# Fitting a helical minibinder to thioredoxin

The binder covers a largely nonpolar patch of thioredoxin, where the loop carrying the active-site tryptophan lies beside other loops and short stretches of helix. The patch is rich in proline, glycine and isoleucine, and it leaves some backbone available for hydrogen bonds. All structures and binding changes here are computed by a model that judges predicted interfaces, and none is measured.

Target sequence: MSDKIIHITDASFATEVLNASSPVLVDFWAAWCGPCKMIAPILDEVAEEYTGKLTIAKLNIDENPGTAPKYGIRGIPTLLLFKNGEVAATKVGALSKTQLKEFLDENL

Starting binder sequence: DYEQYRYIYRFRFDYYRGELYYLEEYNPDNEELIDKGFDLLDNIDFDESDFEELLELFEEMDELLSQ

The two are predicted to dock like this:
Amino acid sequence: MSDKIIHITDASFATEVLNASSPVLVDFWAAWCGPCKMIAPILDEVAEEYTGKLTIAKLNIDENPGTAPKYGIRGIPTLLLFKNGEVAATKVGALSKTQLKEFLDENL
Amino acid sequence: DYEQYRYIYRFRFDYYRGELYYLEEYNPDNEELIDKGFDLLDNIDFDESDFEELLELFEEMDELLSQ
Repeated sequence: MSDKIIHITDASFATEVLNASSPVLVDFWAAWCGPCKMIAPILDEVAEEYTGKLTIAKLNIDENPGTAPKYGIRGIPTLLLFKNGEVAATKVGALSKTQLKEFLDENL
Repeated sequence: DYEQYRYIYRFRFDYYRGELYYLEEYNPDNEELIDKGFDLLDNIDFDESDFEELLELFEEMDELLSQ
């Protein structure tokens, strides 16, 4: 797990995501979700490559059940890109590194 | 919060059913595993089950799908 990825909670979400000064990509995940585990190393690589452009945050929905309902999350993994405290883009499901970089480059 | 956890547990319940449908379409040779999985899920009424029953189901499904 990269030291560039932050692990956030329901309690820290406002401070670490909504009030962040730069874009934040939030990964909604759970330990029982196979596809979530498949994209984890991809997120680690991208966090390194996008240093200074983006913060990647991971929210474990089992430990933090309060945020997913607020954003209508209906499946995992789900990536929400936040810019200036608002959702700028959404991607549902597992994806390749190329697809993730394309998603980010189109929406950053 | 009870309602928030029921929301998340619904994700997990639906996730398992989706995994079984995927296996049925793409790996149908796992007939016994698939049948057992559907039996476990169909014997539980999500809306009438308490958290202990749901957590027990989830443990059984995790064990089954890890084979």

The binder has 67 residues and meets the target through the first of its three helices. Near the start of that helix, Q4, Y5, Y7 and I8 cover the target region around I61, P65 and P69. Binder F11 sits in the middle, while R12 and Y15 reach target W32. Each mutant is compared with the parent sequence, meaning the best design up to that point, and mutation positions always refer to the binder.

## The helix face over the target's loops

The first mutant has F to P at position 11, where the phenylalanine rests against target I61, I73 and R74. The computed result is much weaker binding, and the model cannot place the mutant on the target with confidence. Proline lacks the amide hydrogen that a mid-helix residue needs, so it probably distorts the binding helix as well as removing a central nonpolar contact.

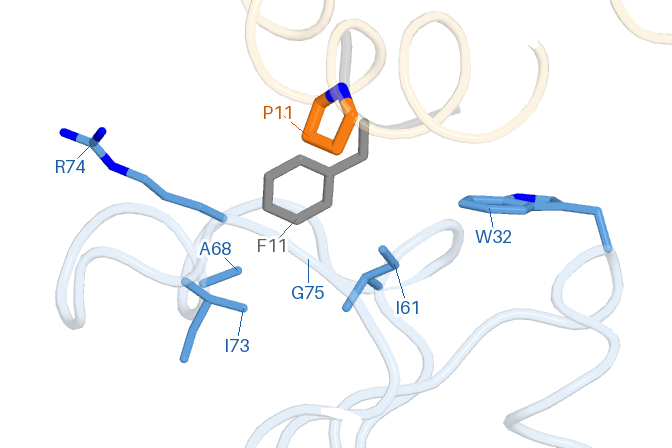
F to P at position 11 is overlaid on the parent's pose near target I61, I73 and R74, with the old side chain gray, the new one orange and target residues blue. Throughout, dashed lines are the polar contacts of just the one model drawn; a bond that most other predictions lack is treated as absent in the text.

Q to F at position 4 replaces a glutamine that lies over target P65 and G66. It seems that this mutation, placed in the parent sequence, is unfavorable to predicted binding. No reliable binding geometry emerges. A rigid aromatic ring may fit this end of the patch less easily than a flexible, polar glutamine, which can touch the target while keeping its amide in water.

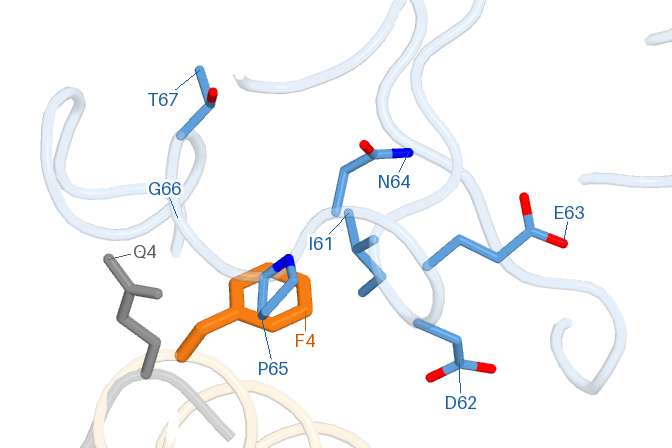
Q to F at position 4 is overlaid on the parent's pose beside the target stretch from I61 to T67.

F to H at position 11 puts a different ring in place of the one touching target I61, I73 and R74. The change seems to hurt predicted binding badly, and the binder's placement is again uncertain. Histidine is aromatic, but its ring nitrogens need hydrogen-bond partners when buried. The likely lesson is that this site wants a nonpolar side chain, and that a ring alone is not enough.

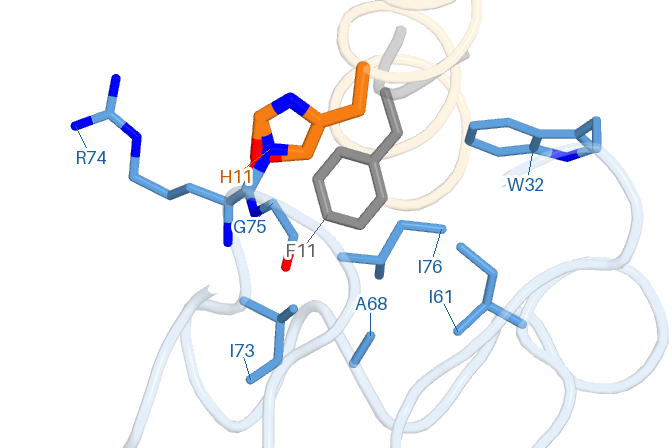
F to H at position 11 is shown among target W32, I61, I73 and R74.

Y to W at position 7 alters a residue with two jobs, since the tyrosine leans on target P69 and hydrogen-bonds to the backbone of target I73. The model computes weaker binding for this mutant and offers no dependable view of the complex. Tryptophan is bulkier and holds its hydrogen-bond donor in a different place, so it probably cannot reproduce the tyrosine's fit.

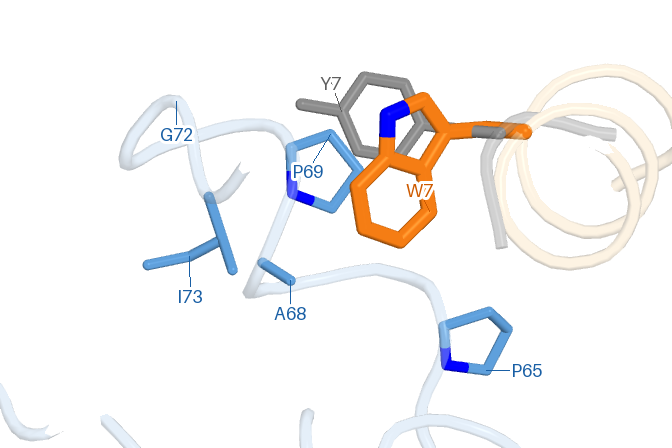
Y to W at position 7 is shown near target A68, P69, G72 and I73.

Y to I at position 5 swaps out a tyrosine that touches target P65. In the parent sequence, this appears inconsequential for predicted binding, and the starting design remains the parent. The isoleucine makes no consistent contact with the target. Losing the contact at no apparent cost suggests that Y5 is a rim residue that contributes little.

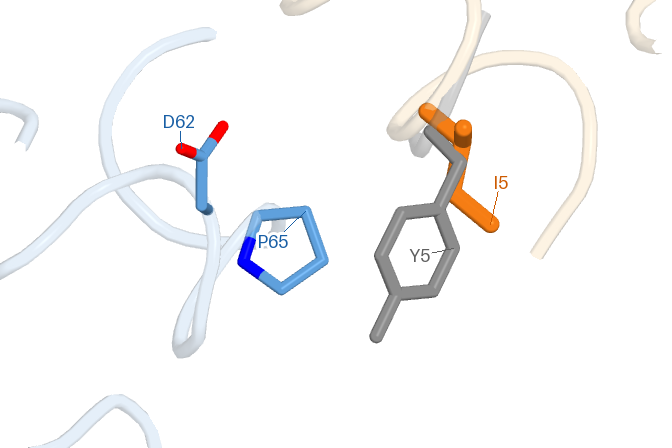
Y to I at position 5 is shown with target D62 and P65.

## In and around the first helix's contact strip

G to D at position 18 changes a glycine farther along the first helix that has no regular contact with the target. The change seems to help predicted binding, and D18 is carried forward into the parent sequence. The aspartate does not settle against the target either, so contacts do not explain the gain. One possibility is that replacing a very flexible glycine steadies the binding helix.

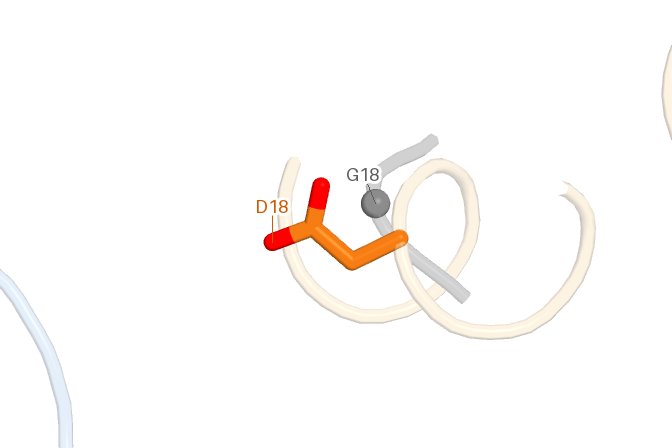
G to D at position 18 is shown with no target residue close enough to draw.

I to V at position 8 trims one carbon from a side chain that sits against target I61 and P65. Computed binding is much tighter, and V8 joins D18 in the parent sequence. Valine keeps the same partners, but the neighboring binder residue F11 gains contact with target A68 and loses it with I61. The smaller side chain may let the helix seat more comfortably while still covering the nonpolar surface. A small mutation can thus show its effect in a neighbor's contacts more than in its own.

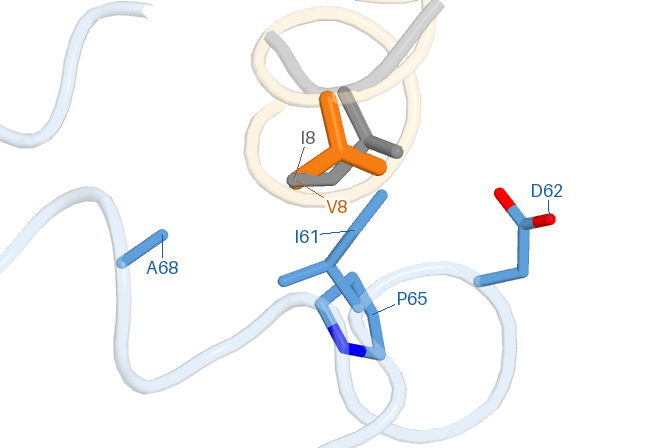
I to V at position 8 is shown with target I61, D62, P65 and A68.

Y to R at position 5 puts a long, positively charged side chain where the tyrosine meets target P65. This appears unfavorable to modelled binding, so Y5 stays. The arginine only grazes P65, and binder F11 regains its contact with target I61. Reduced contact with P65 is an unlikely explanation on its own, because isoleucine gives up that contact without penalty in the earlier parent. The charge or a small shift of the helix may be responsible, but the contacts do not settle it.

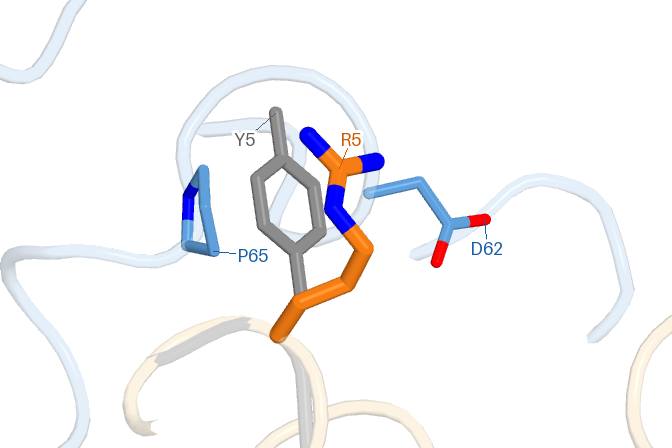
Y to R at position 5 is shown beside target D62 and P65.

F to I at position 11 replaces a ring that, in the current parent, touches target W32, A68, I73, R74, G75 and I76. The change seems to improve predicted binding, and I11 is kept along with V8 and D18. Isoleucine holds on to target I73, R74 and G75 and picks up I61, while binder Y15 now also reaches target P35.

Unlike proline and histidine, isoleucine is both nonpolar and compatible with the middle of a helix. Its compact shape may also let Y15 come closer to the target, which would explain why a side chain with a narrower reach does better. It is tested only with V8 and D18 present, so the benefit could depend on them.

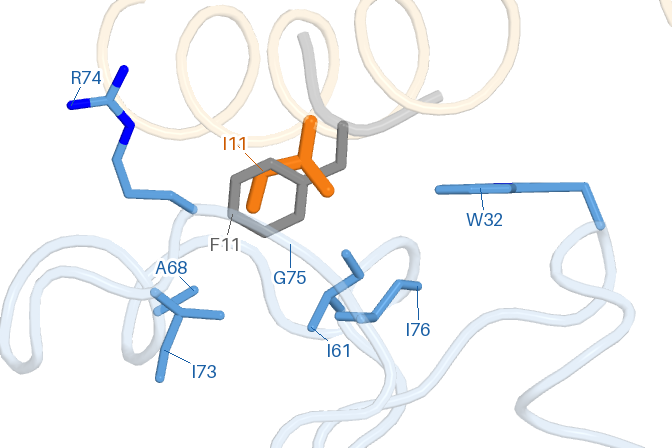
F to I at position 11 is shown among target W32, I61, A68 and I73 through I76.

Q to P at position 4 removes the glutamine covering target P65 and G66. The calculation gives weaker binding, and the mutation is dropped. Proline still touches P65 but no longer reaches G66. Helices tolerate proline better in their first turn than in the middle, which may be why this mutant keeps a defined placement. Taken with the phenylalanine result, it suggests that glutamine's combination of reach and flexibility suits this spot.

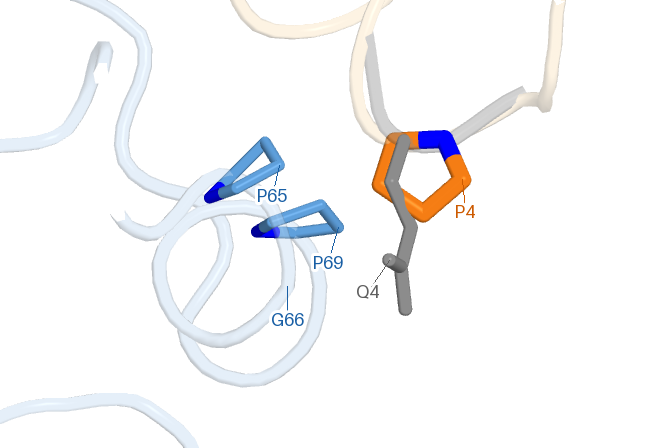
Q to P at position 4 is shown with target P65, G66 and P69.

## The supporting helices and the contact at target W32

N to G at position 43 falls in the second helix, where the asparagine has no lasting contact with the target. It seems to be of no consequence for predicted binding, and the parent sequence is unchanged. The glycine likewise stays clear of the target, so any flexibility it adds probably has little effect on the binding face.

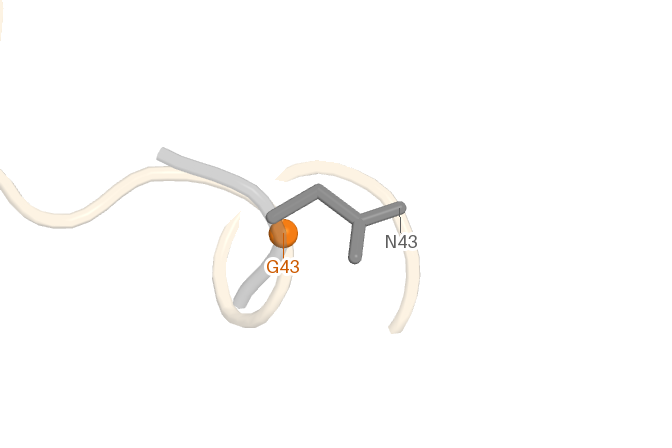
N to G at position 43 is shown with no target residue within drawing range.

R to V at position 12 shortens a side chain that lies against target W32. The change seems to do severe harm to predicted binding, and the model no longer finds a trustworthy arrangement of the two proteins. Arginine can lay both its aliphatic stem and its flat, charged tip along a tryptophan ring. Valine is probably too short to do this, and being hydrophobic does not appear to make up for it.

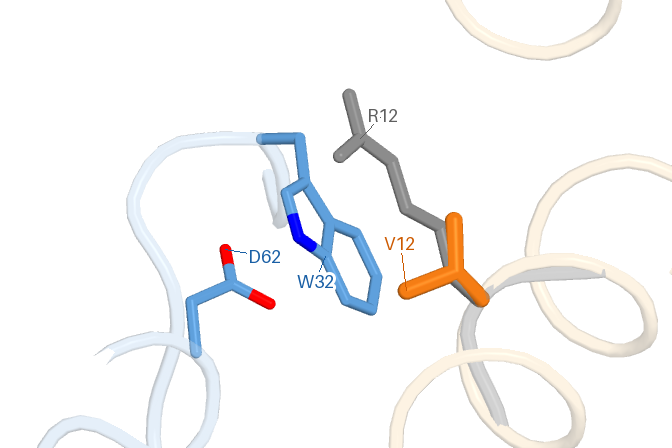
R to V at position 12 is overlaid on the parent's pose near target W32 and D62.

E to A at position 56 removes a negative charge from the third helix, at a site with no stable target contact. Computed binding is essentially unaltered, so the parent keeps E56. Alanine also finds no partner on the target, and since both residues suit a helix, the scaffold is presumably little affected.

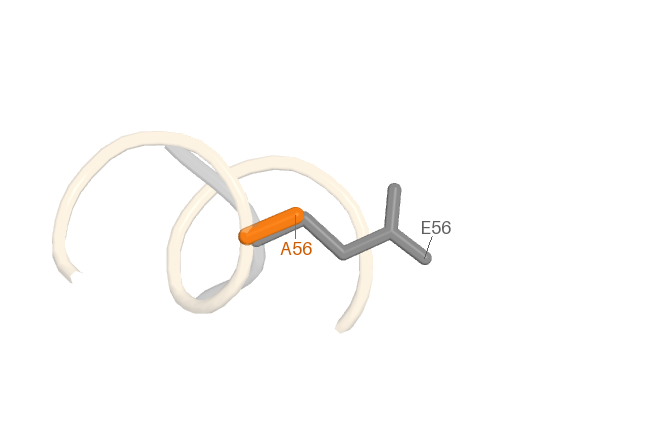
E to A at position 56 is shown with no target residue near enough to appear.

E to D at position 52 shortens another third-helix glutamate that lies away from the interface. Placed in the parent sequence, it appears to make no real difference to modelled binding and is not adopted. The aspartate preserves the charge and remains out of contact, so the target probably meets much the same binder.

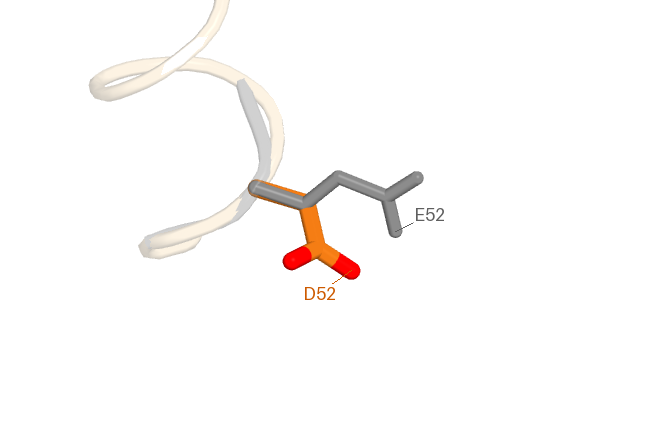
E to D at position 52 is shown without target residues, as none is nearby.

E to A at position 63 changes a glutamate near the binder's C-terminus that does not engage the target. The change seems to do nothing appreciable to predicted binding, and E63 stays. The alanine makes no steady contact either. Together with position 56, this suggests that individual charges at these outlying sites matter little.

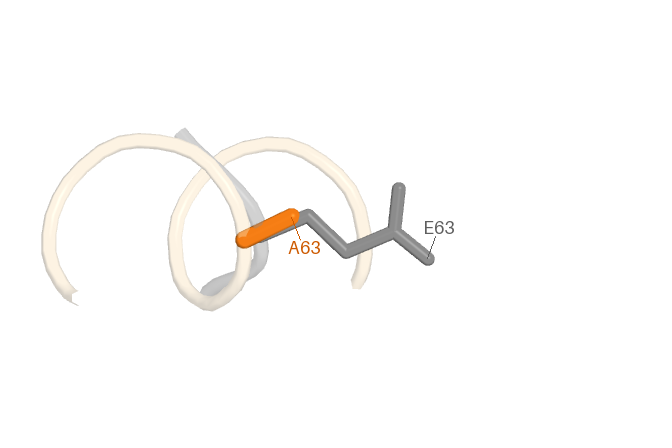
E to A at position 63 is shown with no target residue close enough to include.

## The rim beside target P65

Y to M at position 5 exchanges the ring resting on target P65 for a flexible, nonpolar chain. The model computes about the same binding, and the parent retains Y5. Methionine keeps the contact with P65. Because it and isoleucine each match tyrosine, the position probably needs no aromatic ring, although arginine shows that not every replacement is harmless.

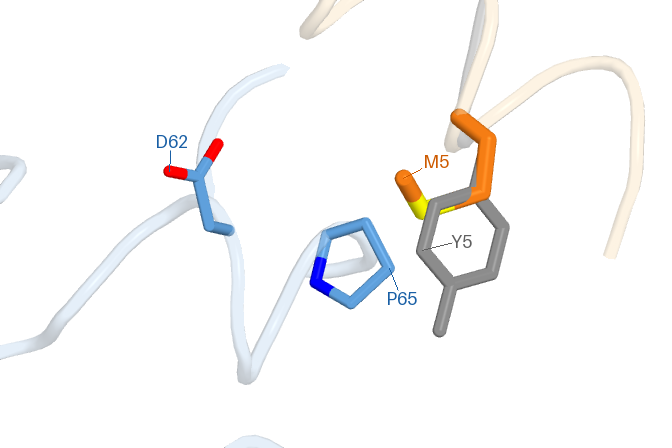
Y to M at position 5 is shown next to target D62 and P65.

## The interface as a whole

The best design combines I to V at position 8, F to I at position 11 and G to D at position 18. It is predicted to bind much better than the starting sequence, and its interface is modelled with confidence.

Final binder sequence: DYEQYRYVYRIRFDYYRDELYYLEEYNPDNEELIDKGFDLLDNIDFDESDFEELLELFEEMDELLSQ

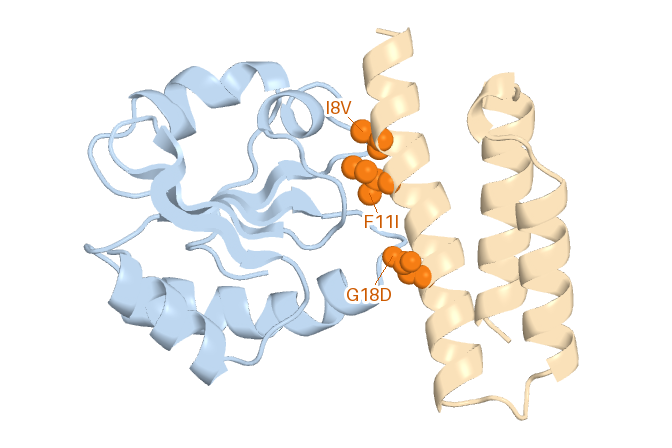
The whole final complex is shown with the target pale blue, the binder pale orange and the side chains that differ from the start as orange spheres.

The predictions favor an unbroken helix with compact, branched nonpolar side chains at the center of its contact face. Valine at position 8 covers target I61 and P65, and isoleucine at position 11 fits against target I61 and I73 through G75. Tyrosines flank this center and combine packing with hydrogen bonds to the target backbone, Y7 to I73 and Y15 to G34, though no mutant tests Y15. The model also prefers a flexible glutamine at position 4, a long arginine at position 12 against target W32, and aspartate over glycine at position 18, outside the direct contacts.

Position 5 accepts the uncharged replacements tried, and the sampled sites on the other helices have little predicted effect. What the predictions argue against is proline at position 4 or 11, a bulkier ring at 4 or 7, a polar ring at 11, arginine at 5, and a short side chain such as valine at 12.